The target was the putative bacitracin ABC transporter ATP-binding protein BcrA, from Peptoniphilaceae.

Target sequence: MIIETRNLNKKFGNFQALKNLNLNIEEGNIYGLVGPNGAGKSTLLKILAGHINKSDGTLKIFEKESQEDLNKARSQMGFLIENAAFYDYMTGKQNLIYIAKLKGLDPKNEDIWDLCKTFKIDDSLNKKVKSYSTGMKQRLGMVAATMNRPKILVLDEPINGLDPQGIVELRNFIKKINLEWSTSIIISSHILSELSVVANKFAFIKKGELIEEISLEKLHEKSKRYYELEFEDPDLKKALPILEENKFTEDYKVKNDSFVEVYNEVDIKKLQELLGKNGIFLKSYKKNEGNLEDYYVNLMEEK

Starting minibinder sequence: MTEFEKKLDEMLEKDEKELEKLDKLAKEAEKSDPELAKKLEELLDERAEEAFKRVENFIDEYEKKKQ

In silico complex, binder last:
Amino acid sequence: MIIETRNLNKKFGNFQALKNLNLNIEEGNIYGLVGPNGAGKSTLLKILAGHINKSDGTLKIFEKESQEDLNKARSQMGFLIENAAFYDYMTGKQNLIYIAKLKGLDPKNEDIWDLCKTFKIDDSLNKKVKSYSTGMKQRLGMVAATMNRPKILVLDEPINGLDPQGIVELRNFIKKINLEWSTSIIISSHILSELSVVANKFAFIKKGELIEEISLEKLHEKSKRYYELEFEDPDLKKALPILEENKFTEDYKVKNDSFVEVYNEVDIKKLQELLGKNGIFLKSYKKNEGNLEDYYVNLMEEK
Amino acid sequence: MTEFEKKLDEMLEKDEKELEKLDKLAKEAEKSDPELAKKLEELLDERAEEAFKRVENFIDEYEKKKQ
């Protein structure tokens, strides 16, 4: 584990922003932190960055938890948390120079300026940041966060405020450095579909609590296609015990008096034969593709 | 936060406030006195460059003392 929390708590006066949060982040992953605004995502990321202190519990980065070791670990990390706090009346170049110096990097190192080309901010470097759009500030922030080739990159809502092309470019860059630099990435969003294209592990957080920690593969399994079975009223109530006894419904949800959703694989022909033997009519059936966003919405509403 | 980081933040905040005042003055002059507005914008640029050099030197001095 490159990042581990155990019973992590954070209080701001009477408000408890994180409630016994337990996270396990593995090396080499692109880890999605998903939840509604106010769920504690930014609070967690700020604690990782050392911008605020935890109230209780343990935080380990690279298996170390002392304050000295955490500070050392953070020098190998990159952060884009909050709105990028650049010096507005300085140029983009000047901002990157002083940040490079603060990180102990030589501003003459062409790697930094090659990143500016990658993020398509190179033509704007001689302009004052005050004149930058939100997207331009975000691009400059990504250069600042990645110039040290971090082992861990932490991004708080980095997609917010980007146009569709900017989103594609950010996702491609994240995949590129994960592969080429072996960078582990933590990326937050309140929209699951934005992260499912790039992340391979997820934590769902609500009201400061971990709701679920799940791989992309298992997330797709839980939001997978299902059979929607429609019965003539009132046959559904008669059908369910028969289907359960014959193991057609290992995982299912009754929608109303006429519809049931079955999430396991079903041999529809055998199911219809069984029901017919018992005088039960299946009015229709439909195979539906899963929807990740619906799964996420239902998960957040149930808890 | 180290004493160095606190002093750097204070320096940056002070410089930003002064530059913001100059920017306001230049913008207020744009309609009534375009020649003054141009001179104020030039002063803004000069002061921004001076502020950057102060910050750069402050960091360089700190790095030398660390070694």

All structures were computer-generated, and the effects on binding were predicted from them rather than measured.

## Variant 1: Ala51Arg/Phe52Leu

When Ala51Arg/Phe52Leu was applied to the binder's second helix, contact with the target was predicted to weaken relative to the start. Phe52 had rested against target Met90, Gln94 and Ile97, while Ala51 only grazed Met90. The variant could not be placed reliably on the target, so neither swap could be singled out.

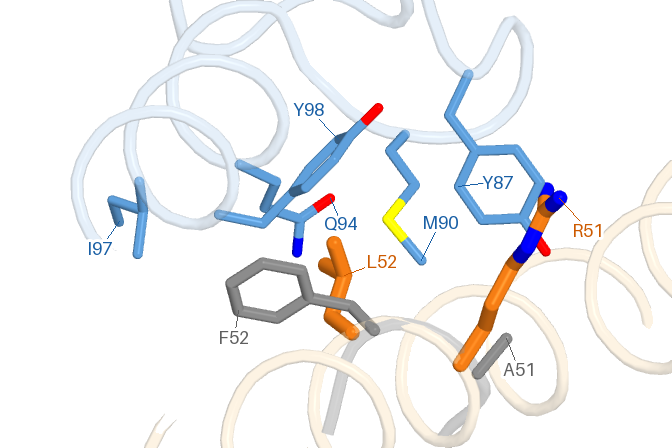
Ala51Arg/Phe52Leu laid onto the earlier pose, with old side chains gray, new ones orange, and target Tyr87, Met90, Gln94, Ile97 and Tyr98 blue. Each close-up shows one of several predicted models, with close polar atoms joined by dashes; a bond that most other predictions lack is treated as absent in the text.

## Variant 2: Leu44Phe

The Leu44Phe variant was expected to bind less tightly than the running best, still the starting design. Leu44, in the second helix, had leaned on target Tyr89. A rigid ring may have fitted poorly there, but no trustworthy pose emerged to show it.

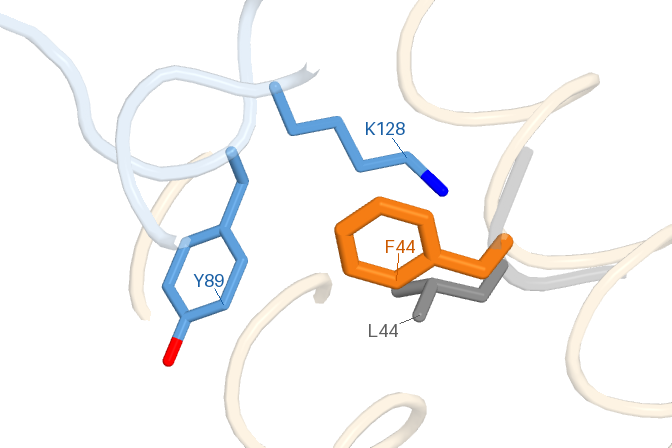
Leu44Phe beside target Tyr89 and Lys128.

## Variant 3: Glu16Tyr/Glu56Met

With Glu16Tyr/Glu56Met, predicted binding came out stronger, and this became the running best. In the first helix, Glu16 had touched target Tyr87 and hydrogen-bonded to the backbone of Asp88 and Tyr89, but sat near Asp88's negative charge. Tyr16 instead lay against Tyr89.

In the second helix, Met56 gave up the glutamate's salt bridge to target Lys101 but still touched that residue and also reached Tyr98, as binder Leu8 and Val55 now did. Less repulsion, more hydrophobic packing or both may have helped.

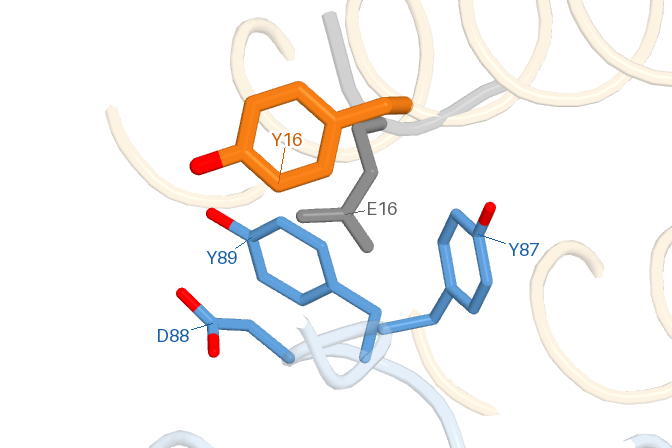
Glu16Tyr with target Tyr87, Asp88 and Tyr89.

## Variant 4: Tyr16Asn

When Tyr16Asn was applied, modelled binding weakened, and the swap was dropped. The shorter side chain hardly reached target Tyr89. Binder Glu20 picked up contact with that ring, apparently too little in this setting to replace the tyrosine's packing.

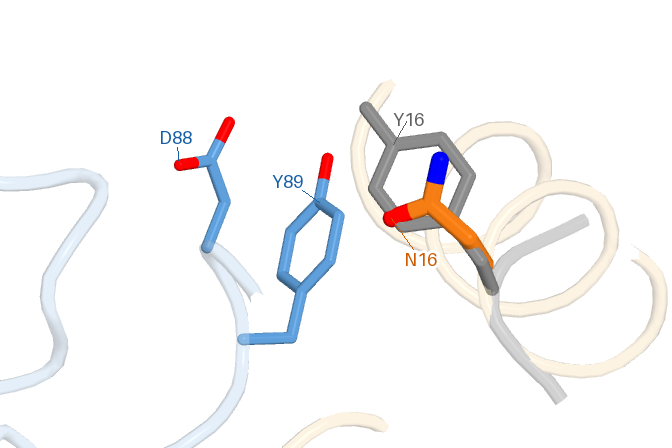
Tyr16Asn near target Asp88 and Tyr89.

## Variant 5: Leu8Trp/Leu12Trp/Leu44Met

The Leu8Trp/Leu12Trp/Leu44Met variant was expected to bind about as well as the running best, which stayed in place. Each position kept its target partners: Tyr98 and Leu102 for Trp8, Tyr87 and Tyr98 for Trp12, and Tyr89 for Met44. Binder Tyr16 added hydrogen bonds to target Tyr87 and Asp88, yet these bonds and the bulkier first helix brought no evident net gain.

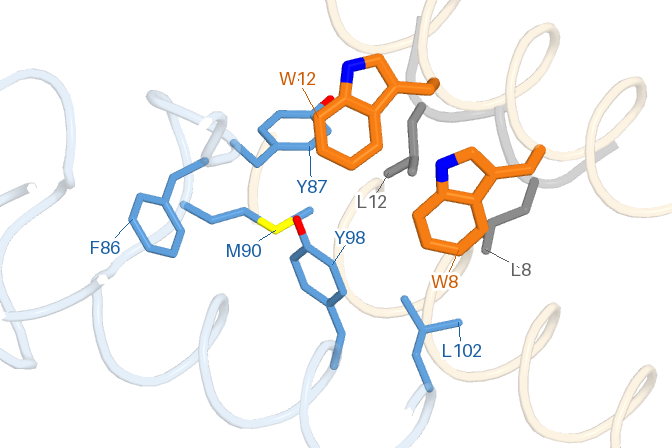
Leu8Trp/Leu12Trp among target Phe86, Tyr87, Met90, Tyr98 and Leu102.

## Variant 6: Leu12Arg/Leu22Ile/Glu42Lys

With Leu12Arg/Leu22Ile/Glu42Lys, computed binding came out about equal, and the running best stood. Leu12 had touched target Tyr87 and Tyr98, whereas Arg12 lay along Ala85 and Tyr87 and hydrogen-bonded to the backbone of Ala85 and Phe86. Binder positions 22 and 42 had no lasting target contact before or after. Binder Asp23 lost its salt bridge to target Lys130, perhaps offsetting the new bonds.

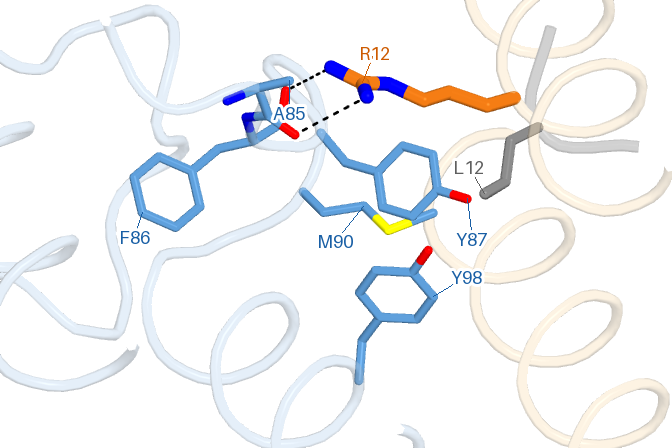
Leu12Arg with target Ala85, Phe86, Tyr87, Met90 and Tyr98.

## Variant 7: Leu19Asn

When Leu19Asn was applied to the first helix, contact with the target was predicted to strengthen, and the swap was kept. Asn19 preserved the leucine's contact with target Tyr89 and added a hydrogen bond to Tyr87, as did binder Asp15 and the backbone of binder Tyr16. This polar network plausibly outweighed the contacts that binder Leu8, Leu12 and Ile59 lost with target Tyr98.

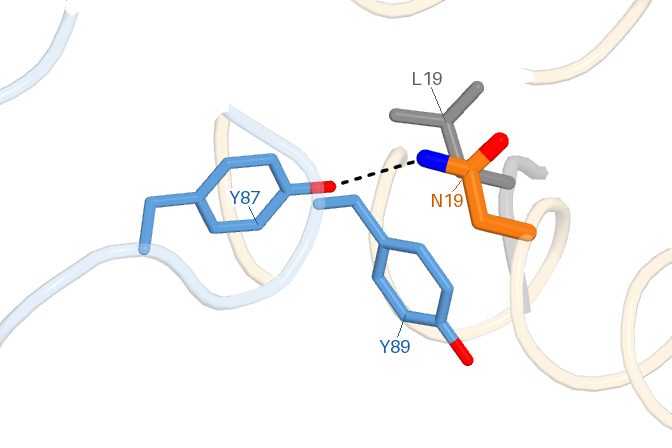
Leu19Asn beside target Tyr87 and Tyr89.

## Variant 8: Leu12Arg

The Leu12Arg variant was expected to bind more tightly than the running best, and replaced it. Leucine had by now touched only target Tyr87, while arginine stretched across Ala85, Phe86 and Tyr87, its backbone hydrogen-bonding to the last. Binder Asp15 and Tyr16 lost their hydrogen bonds to that tyrosine, although binder Val55 gained contact with it.

Arginine's reach probably suited this loop. Its lack of benefit in variant 6 could have reflected the accompanying swaps or the absence of binder Asn19.

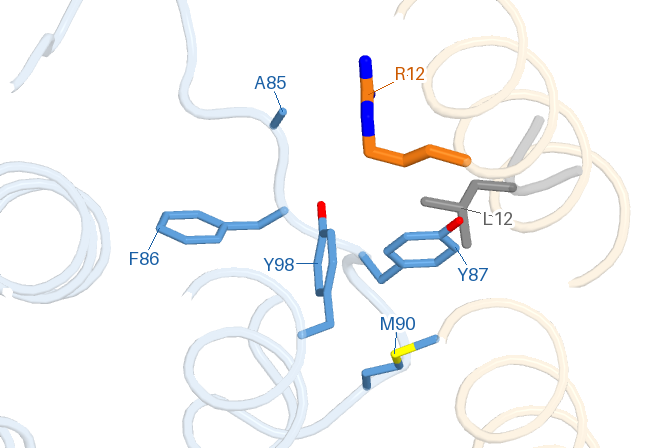
Leu12Arg among target Ala85, Phe86, Tyr87, Met90 and Tyr98.

## Variant 9: Leu8Val

With Leu8Val, predicted binding came out weaker than for the running best, so leucine stayed. Valine still touched target Leu102, and binder Met1 gained a backbone hydrogen bond with target Gly50. The contacts did not explain the decline.

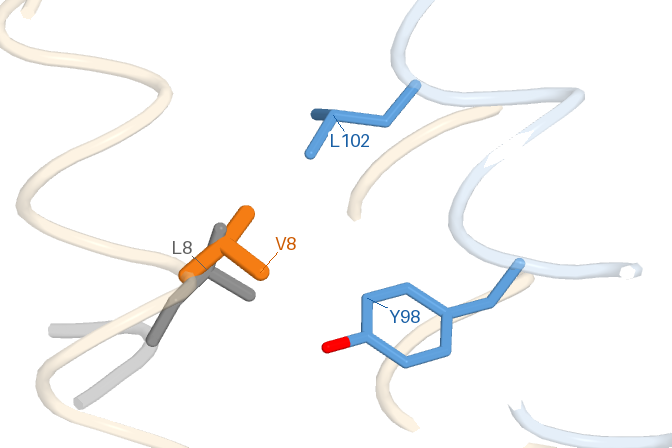
Leu8Val near target Tyr98 and Leu102.

## Variant 10: Phe4Leu/Leu8Val/Tyr16Asn

When Phe4Leu/Leu8Val/Tyr16Asn was applied, modelled binding strengthened, giving a new running best. Early in the first helix, Leu4 and Val8 kept contact with target Leu102, binder Glu5 joined them, and Val8 also reached target Tyr98. Tyr16 had rested on target Asp88 and Tyr89; Asn16 stayed against Asp88 and hydrogen-bonded to the backbone of Phe86 and Asp88, a natural role for a small amide. Target Tyr87 lost its hydrogen bond with binder Arg12 and its contact with binder Val55.

Two of these swaps had been unfavorable alone, so their effects seemed to depend on their neighbors. None of the three could be credited separately.

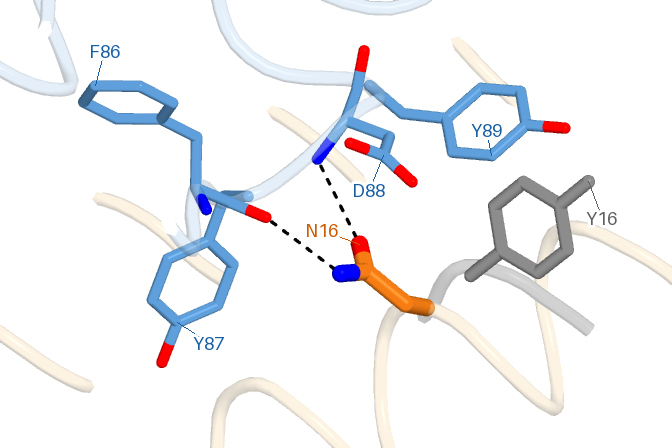
Tyr16Asn with target Phe86, Tyr87, Asp88 and Tyr89.

## Variant 11: Glu20Leu

The Glu20Leu variant was expected to bind about as well as the running best and was not kept. Both side chains merely brushed target Tyr89, suggesting that this first-helix position was too peripheral to matter much.

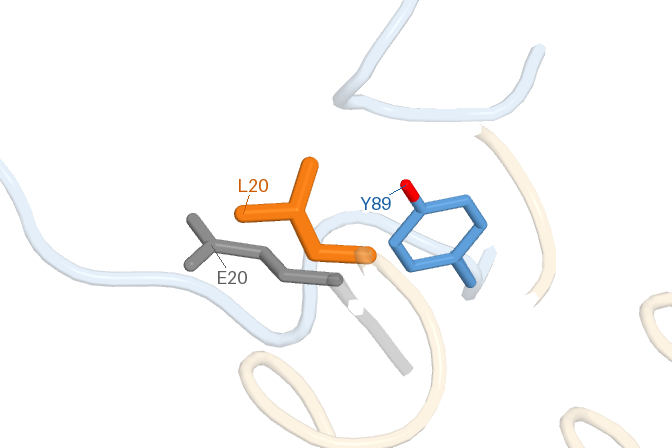
Glu20Leu near target Tyr89.

## Variant 12: Asn19Asp

With Asn19Asp, computed binding came out about level with the running best, and asparagine stayed. The similarly sized aspartate still lay against target Tyr89, its charge apparently tolerated. Binder Ala48 gained contact with that ring, and the backbone of binder Arg12 regained its hydrogen bond to target Tyr87.

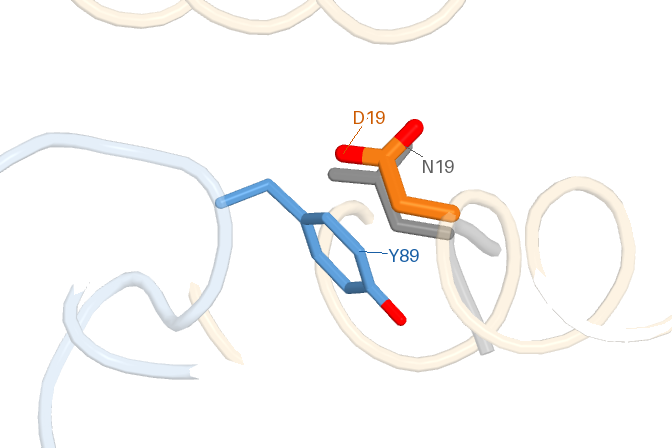
Asn19Asp beside target Tyr89.

## Variant 13: Thr2Arg/Asp15Leu/Phe52Leu

When Thr2Arg/Asp15Leu/Phe52Leu was applied, binding was predicted to weaken, and the swaps were discarded. In the binder's opening loop, Arg2 made a new hydrogen bond to the backbone of target Gly50, while Met1 left target His51. Leu15 touched target Tyr87 as the aspartate had, and Leu52 kept the phenylalanine's partners and added target Tyr98. Binder Lys27, however, came near the like-charged target Lys130. Both variants containing Phe52Leu fared worse, hinting that the ring mattered, though neither isolated it.

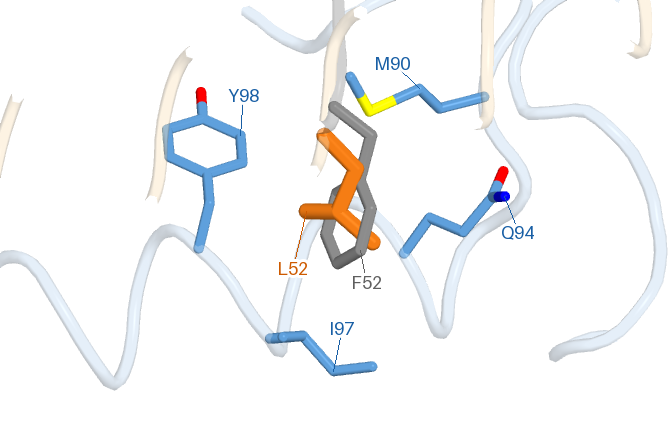
Phe52Leu with target Met90, Gln94, Ile97 and Tyr98.

## Variant 14: Leu44Gln/Phe52Trp/Asp60Gln

The Leu44Gln/Phe52Trp/Asp60Gln variant was expected to bind less tightly than the running best and was set aside. Gln44 and Trp52 kept their predecessors' partners, but Gln60, further along the second helix, lost both packing and a salt bridge with target Lys101. Binder Asp23 also lost its hydrogen bond to target Tyr89. These losses offered a plausible cause, without implicating any one swap.

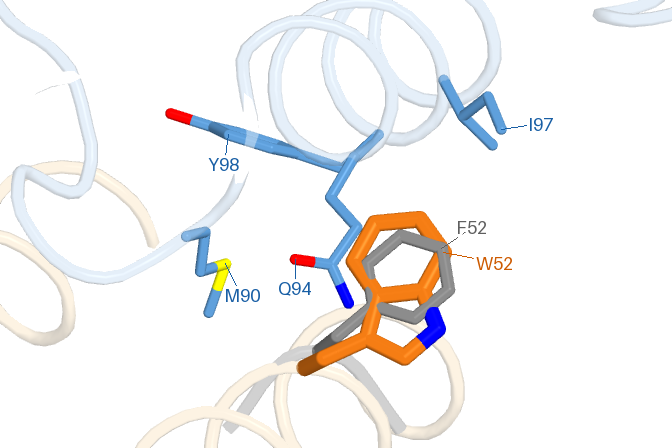
Phe52Trp with target Met90, Gln94, Ile97 and Tyr98.

## The overall best

Variant 10 was the overall best, predicted to bind far better than the start. Its net changes were Phe4Leu/Leu8Val/Leu12Arg/Glu16Asn/Leu19Asn/Glu56Met.

Final sequence: MTELEKKVDEMREKDNKENEKLDKLAKEAEKSDPELAKKLEELLDERAEEAFKRVMNFIDEYEKKKQ

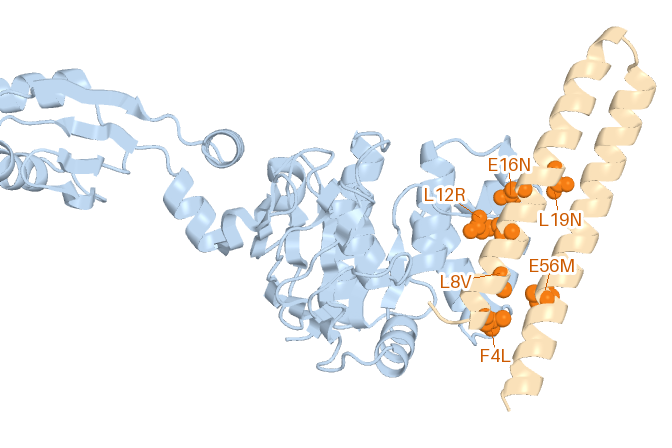
The final complex, with the target pale blue, the binder pale orange and side chains that differ from the start as orange spheres.

Against the target loop from Ala85 to Tyr89, the predictions favored polar binder residues: a long arginine at 12, an asparagine at 16 where its setting let it bond to the backbone, and asparagine or aspartate at 19. Against the target helix from Gln94 to Leu102, they favored hydrophobic ones, namely binder Leu4, Val8, Phe52, Val55, Met56 and Ile59. The best design also retained binder Leu44 and Asp23 against target Tyr89, a hydrogen bond from binder Glu49 to target Gln94, and salt bridges from binder Asp23, Asp45 and Asp60 to target Lys130, Lys128 and Lys101, respectively.

The predictions argued against phenylalanine at binder position 44 and against shrinking position 8 or 16 without compensating contacts nearby. More tentatively, they disfavored replacing Phe52, giving up the Asp60 salt bridge, or placing like charges near target Asp88 and Lys130.